Engineer: The target is the RlpA-like double-psi beta-barrel domain-containing protein from Aspergillus.

Target sequence: MRIIHVLPVLAATLAAGRNLLIGTTEGCGSNKYGPDWYVWYDDMPNCAGKDIGPVNSYLNYGICDRRTMLNGTSVSFTGCTHRHEPFGQGGPPTGALEDGGRTSLLCVPANFPPKKCPSPCRGNPPVTVTTNYICVPRDCSA

Starting minibinder: VSQAEEDAEFLQELMSDYRRAQKDLERLLRRIRAASGRGDGEDAEELEEMAGKLRKDLAYLKELMEELQEFMRRQ

Folding the sequences together gives this model.
């Protein structure tokens, strides 16, 4: 049992839950106003993520000012250093909360290649999706 | 605090933000008309950019409120 601690930890990590991914995409309409935040779980079909509004927005000051419902789960983001700045973006997130904090995730930068996805708007060319962060469930047993 | 109470508070916050944003858009539209009326195309264009961003915010908030209401109804 202790001997294969790396394997049981990896198996427990893989079975502990799904990872949340945070990136950017081009939303419906003009890209004139910059990219939109795009979020998905790694157990969702490819390119089935959710656009949660513009990165640079009139009301939202950054990712930590965003909340969304993703596949019936309430998701919010934490750990940004700059919040509530008009027309600004907050600092990078270091965490996320599911269902009001019932589950907590640790977010770290991700360095995945960008991918192409069908546009959410009929008739538009494929869009580029970036991945900026991967959020993993905090392991309470560690 | 229960999940139902947290969801209700979140919905009220979204509704308040939505109403405030609608008022801001009305102000921007009046300013755009005033700038256009005096022939200030550069000012009008800047204000249109702000209004475009605000319209995207409103669309996001409306969609989220509808999803949250449906989720709460199913609980």
């Amino acid at each position: 049992m202790r001997i294969i601690h790396v394997l049981p930890v990896l198996a427990a990590t893989l079975a502990a839950g799904r990872n949340l991914l945070i990136g950017t995409t081009e939303g419906c309409g003009s890209n004139k106003y910059g990219p939109d935040w795009y979020v998905w779980y790694d157990d969702m079909p490819n390119c089935a993520g959710k656009d949660i509004g513009p990165v640079n927005s009139y009301l939202n000051y950054g990712i930590c000012d965003r909340r969304t419902m993703l596949n019936g789960t309430s998701v919010s983001f934490t750990g940004c250093t700059h919040r509530h700045e008009p027309f600004g973006q907050g600092g990078p997130p270091t965490g996320a909360l599911e269902d009001g904090g019932r589950t907590s995730l640790l977010c770290v930068p991700a360095n995945f290649p960008p991918k192409k996805c069908p546009s959410p708007c009929r008739g538009n060319p494929p869009v580029t999706v970036t991945t900026n962060y991967i959020c993993v469930p905090r392991d309470c047993s560690a | 605090v229960s999940q139902a109470e947290e969801d209700a508070e979140f919905l009220q916050e979204l509704m308040s933000d939505y109403r405030r944003a609608q008022k801001d858009l009305e102000r921007l539209l009046r300013r755009i008309r005033a700038a256009s009326g005096r022939g200030d195309g550069e000012d009008a264009e800047e204000l249109e950019e702000m209004a475009g961003k605000l319209r995207k915010d409103l669309a996001y908030l409306k969609e989220l409120m509808e999803e949250l209401q449906e989720f709460m109804r199913r609980q």

Analyst: All structures and outcomes here are computed predictions, with no confirmation by experiment.

Engineer: What does L54->Y do in the binder?

Analyst: It is predicted to diminish binding sharply. L54, on helix 2, rests against target Y58 and L59, and the mutant has no reliable placement. Tyrosine may be too bulky or polar for that hydrophobic spot.

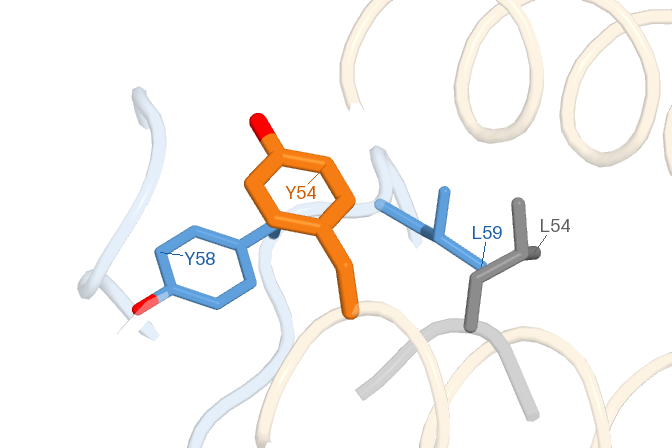
L54->Y beside target Y58 and L59, with the old side chain gray, the new one orange and target residues blue. Each close-up shows one of several predicted models, with close polar atoms joined by dashes; the text goes by what most predictions agree on, which may be fewer bonds.

Engineer: What about D57->V, Y60->T and F71->Y?

Analyst: Together they greatly diminish predicted binding, leaving the pose uncertain. All sit on helix 2, where D57 hydrogen-bonds to target S57 and the backbone of Y58 and L59. Binder Y60 lies against target I52 and G53, and F71 against target M69 and G72. Valine cannot supply those hydrogen bonds, though no single mutation can be blamed.

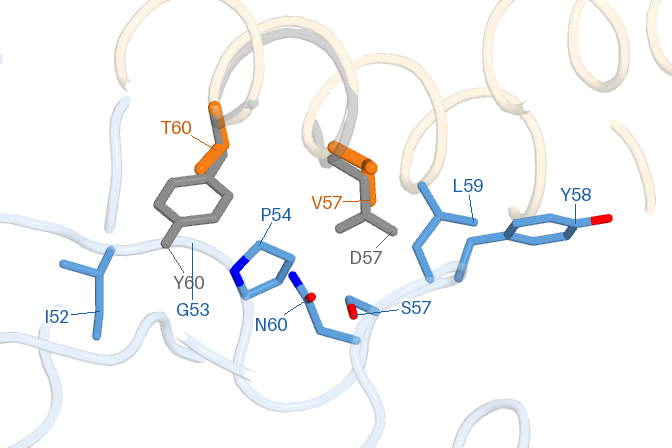
D57->V and Y60->T overlaid on the earlier pose, near target I52, G53, S57, Y58 and L59.

Engineer: And D24->L, E48->V, L64->W and F71->V?

Analyst: This mutant is predicted to diminish binding severely, and its position is unresolved. Originally D24, on helix 1, meets target Y58, E48 grazes target Y33, and L64 brushes target R67 and T68. Tryptophan might crowd that last site.

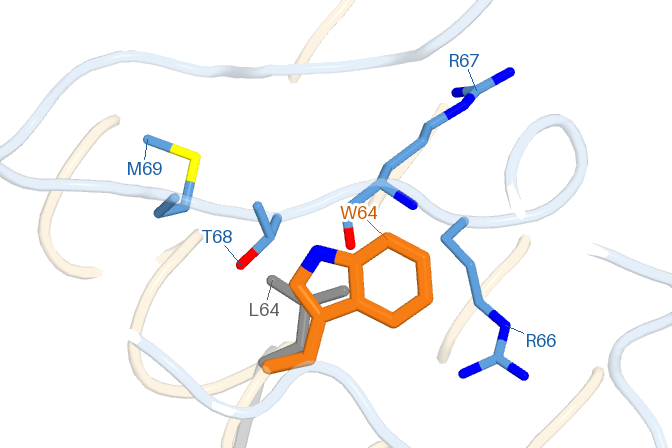
L64->W overlaid on the earlier pose, near target R67, T68 and M69.

Engineer: How do E6->D, L54->T and Y60->P fare?

Analyst: Predicted binding is greatly diminished, with no dependable pose. E6 only skims target G100, but L54 and Y60 both pack into the interface. Threonine offers less hydrophobic surface, and proline probably disrupts helix 2.

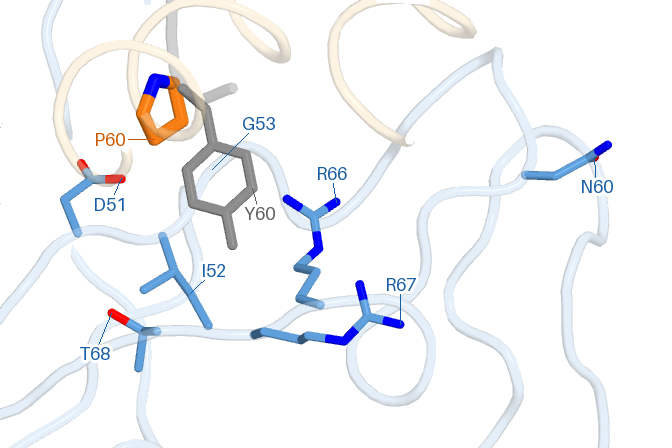
Y60->P with target I52, G53 and R67.

Engineer: What happens with D24->N, E49->M and G52->N?

Analyst: They are predicted to diminish binding steeply. D24 contacts target Y58, while E49 and G52, on helix 2, hardly reach target Y33. No clear pose emerges, and these modest contacts don't explain why.

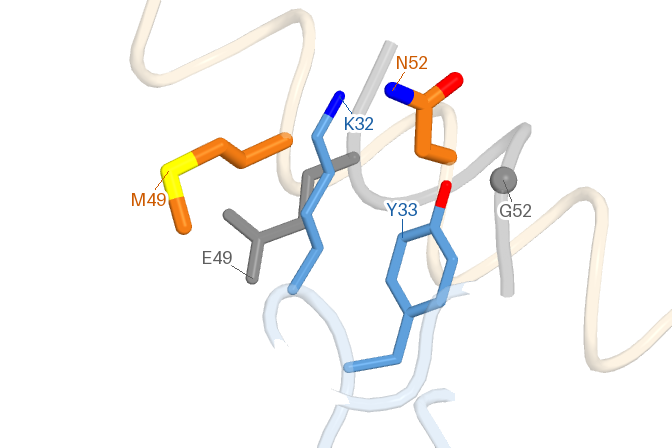
E49->M and G52->N near target K32 and Y33.

Engineer: What about E13->D, L54->I and F71->N?

Analyst: Predicted binding is essentially unchanged, so the starting design remains the running best. I54 keeps target Y58 but loses L59, N71 gives up target M69 and G72, and position 13 has no lasting contact either way. Binder D24 gains a hydrogen bond to target Y58, while K53 leaves target Y33. Isoleucine seems tolerable at 54, and the ring at 71 dispensable here.

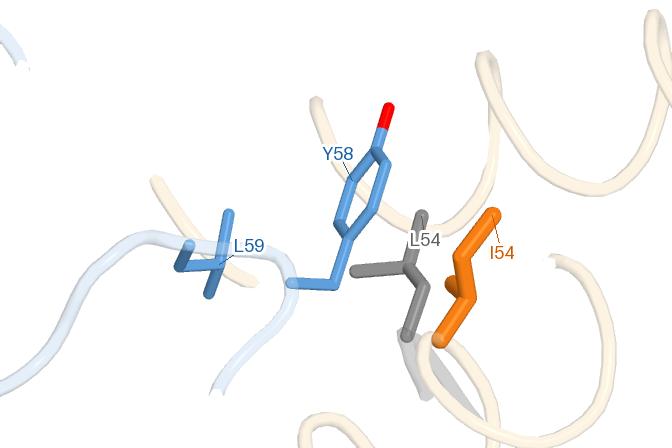
L54->I beside target Y58 and L59.

Engineer: And E6->H, D17->F and D57->L?

Analyst: The combination strongly diminishes predicted binding and cannot be placed with confidence. E6 and D17, on helix 1, have little contact to lose. That makes D57 the likeliest cause, since leucine cannot reproduce its hydrogen bonds to the target loop.

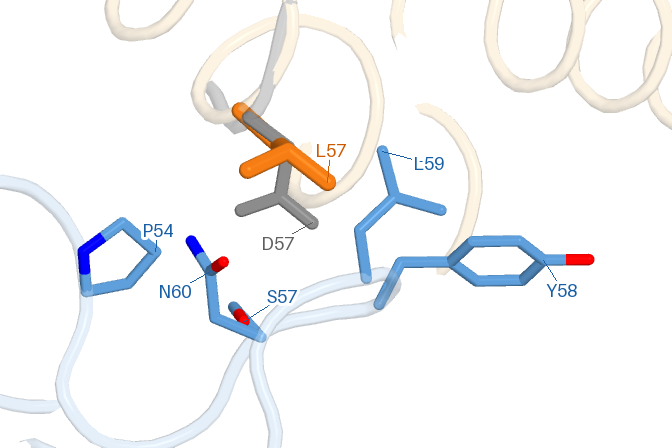
D57->L overlaid on the earlier pose, near target S57, Y58 and L59.

Engineer: What does L64->F do alone?

Analyst: It is predicted to diminish binding drastically. L64 only lightly touches target R67 and T68, yet the mutant has no trustworthy pose. A rigid aromatic ring may not fit there, consistent with the tryptophan mutant.

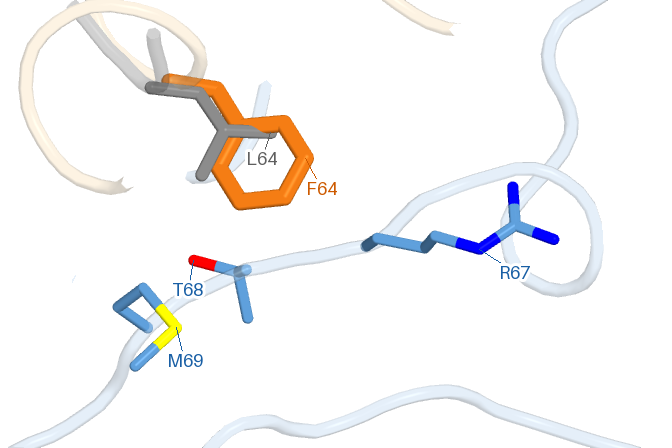
L64->F with target R67, T68 and M69.

Engineer: How about D57->S, Y60->T and F71->E?

Analyst: These diminish predicted binding by a wide margin, leaving the new contacts unknown. Serine can hydrogen-bond but may be too short to replace D57 at the target loop. The other mutations remove rings that cover target I52 and M69.

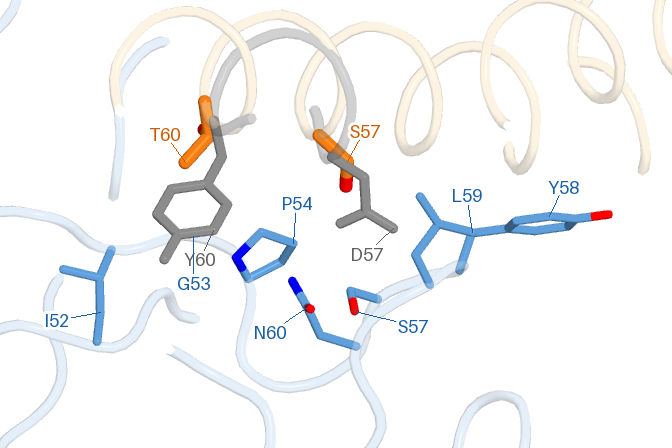
D57->S and Y60->T overlaid on the earlier pose, near target I52, G53, S57 and Y58.

Engineer: And D57->L, Y60->A, E67->N and F71->L?

Analyst: They are expected to diminish binding heavily, and the pose is undetermined. Besides removing D57's hydrogen-bonding group and Y60's ring, they take away the charge that pairs E67 with target K50. These effects cannot be separated.

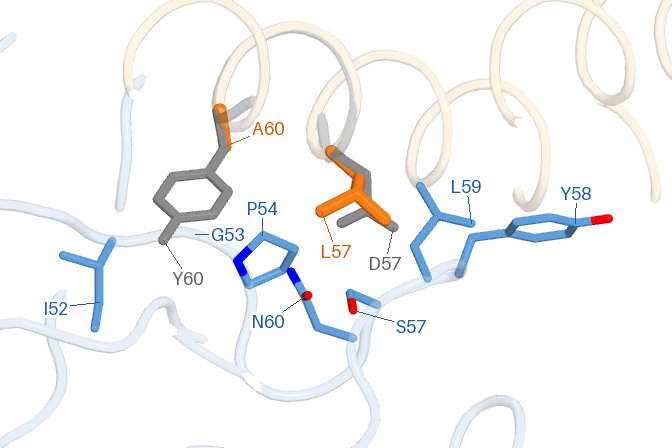
D57->L and Y60->A overlaid on the earlier pose, near target I52, G53, S57 and L59.

Engineer: What does K53->M do?

Analyst: It is predicted to boost binding, and this mutant becomes the running best. On helix 2, lysine packs only against target Y33, whereas methionine also reaches target N56 and F87. A flexible, uncharged chain probably suits this aromatic patch. Binder D57 also gains a salt bridge to target R66 and contact with P54, while losing its packing against S57 and its bond to the L59 backbone.

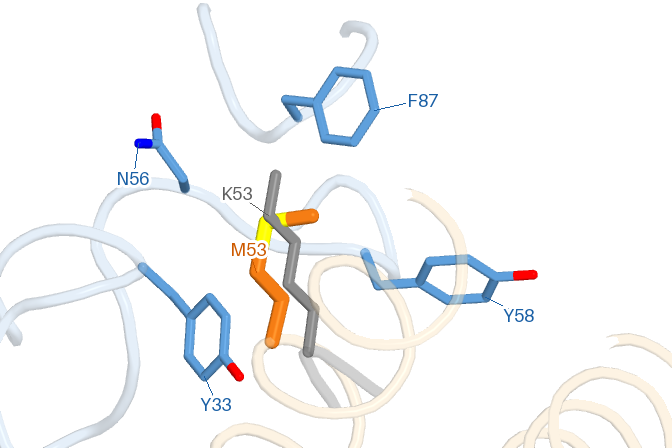
K53->M among target Y33, N56, Y58 and F87.

Engineer: From there, what about F10->W, M53->I, D57->S and L68->N?

Analyst: Predicted binding is sharply diminished, with no convincing placement. In the running best, F10 leans on target R67, and L68 has no stable contact. Branched isoleucine may lack methionine's reach, and serine cannot keep D57's salt bridge, but the cause is unresolved.

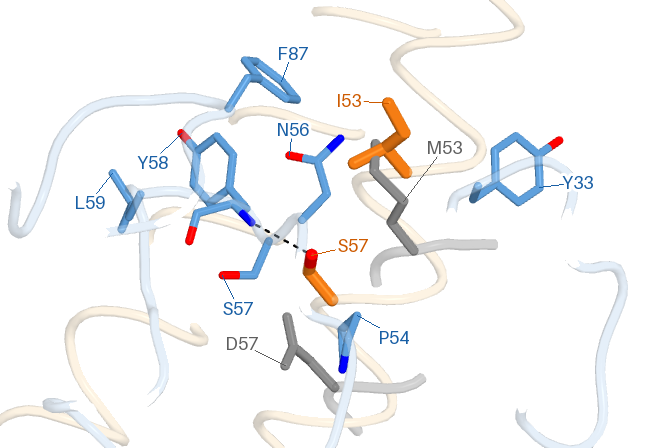
D57->S and M53->I near target Y33, N56, S57 and F87.

Engineer: How do D17->K, K56->V, L64->E and E67->D fare?

Analyst: They are predicted to boost binding greatly, and all enter the running best. The pose shifts. Position 17 trades a hydrogen bond with target Y61 for bonds to target N60 and the D65 backbone. V56 gives up lysine's salt bridge to target D36 and bond to the G34 backbone, keeping contact with target P54 and adding Y33.

Where L64 had come to rest on target R67, E64 forms a salt bridge with target K50 and hydrogen-bonds to T68 and the M69 backbone. Binder D67 retains the bridge to K50. Glutamate plausibly satisfies polar groups that leucine and aromatic rings cannot, although the gain belongs to the whole set.

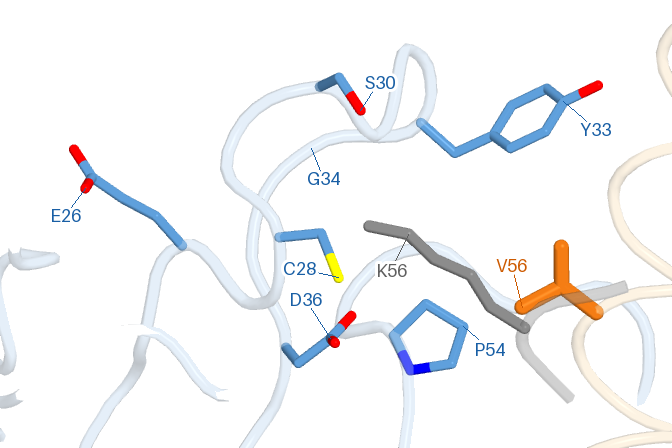
K56->V near target Y33, G34, D36 and P54.

Engineer: What about A34->E?

Analyst: It leaves predicted binding about level and is not kept. Neither side chain at this helix 1 position steadily engages the target.

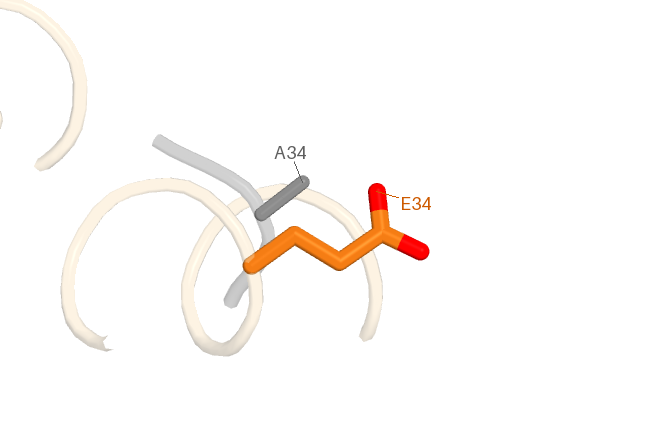
A34->E, with no target residue close enough to draw.

Engineer: And Q3->R, D7->L and L29->E?

Analyst: These helix 1 mutations boost predicted binding and join the running best. R3 exchanges glutamine's hydrogen bond to target R102 for a salt bridge with target D99 and a bond to the G72 backbone. L7 settles against target M69, a hydrophobic partner that aspartate scarcely reaches. Position 29 has no steady contact before or after. Binder E6 now packs against target G100 and D99, despite D99's like charge. R3 and L7 are plausible contributors, but neither is tested alone.

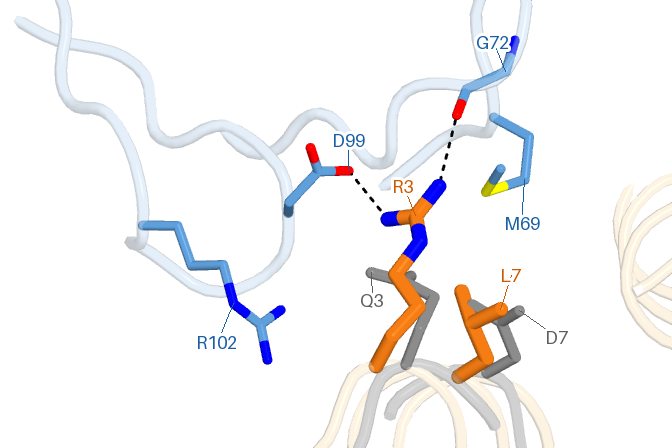
Q3->R and D7->L with target M69, G72, D99 and R102.

Engineer: What happens with A21->I, Y60->K and F71->R?

Analyst: They are predicted to diminish binding greatly, so the running best stands. Position 21 switches from target L59 to Y58, while binder L28 and M50 lose that tyrosine, perhaps through crowding. Binder Y60 by now hydrogen-bonds to target D36 and D51. Lysine makes a salt bridge to D51 but loses target D36 and P54. R71 keeps target M69 but loses G72, and K17 loses its bond to target N60. New contacts from D24 to target Y58 and L54 to target F87 apparently do not compensate.

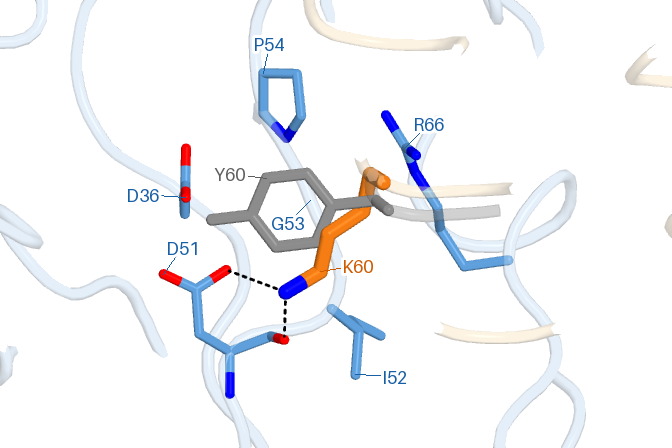
Y60->K among target D36, D51, I52, G53 and P54.

Engineer: Which design is best overall?

Analyst: The one carrying Q3->R, D7->L, D17->K, L29->E, K53->M, K56->V, L64->E and E67->D, which together are predicted to boost binding greatly over the start.

Final sequence: VSRAEELAEFLQELMSKYRRAQKDLERLERRIRAASGRGDGEDAEELEEMAGMLRVDLAYLKEEMEDLQEFMRRQ

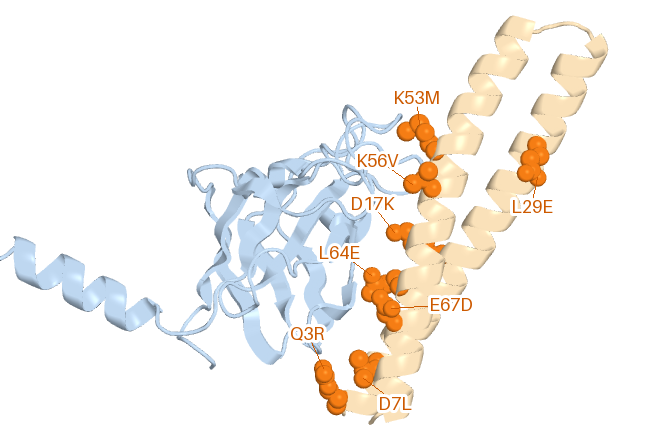
The final complex, with the target pale blue, the binder pale orange and side chains that differ from the start as orange spheres.

Engineer: What does this target want from a binder?

Analyst: The predictions favor an interface centered on helix 2, with aspartate at 57 bonding to the target's S57 to L59 loop and tyrosine at 60 lying along target D51 to P54. They favor methionine at 53 against target Y33 and F87, the only gain traced to a single mutation. Aliphatic residues suit 54, with binder A21, L28 and M50 helping to cover target Y58 and L59.

In combination, they also favor valine at 56, acids at 64 and 67 facing target K50, lysine at 17 near target N60, arginine at 3 near target D99, and leucine at 7 on target M69.

They argue against aromatic rings at 54 or 64. Replacing D57 or Y60 also looks risky: every such mutant greatly diminishes predicted binding, though each carries other mutations too.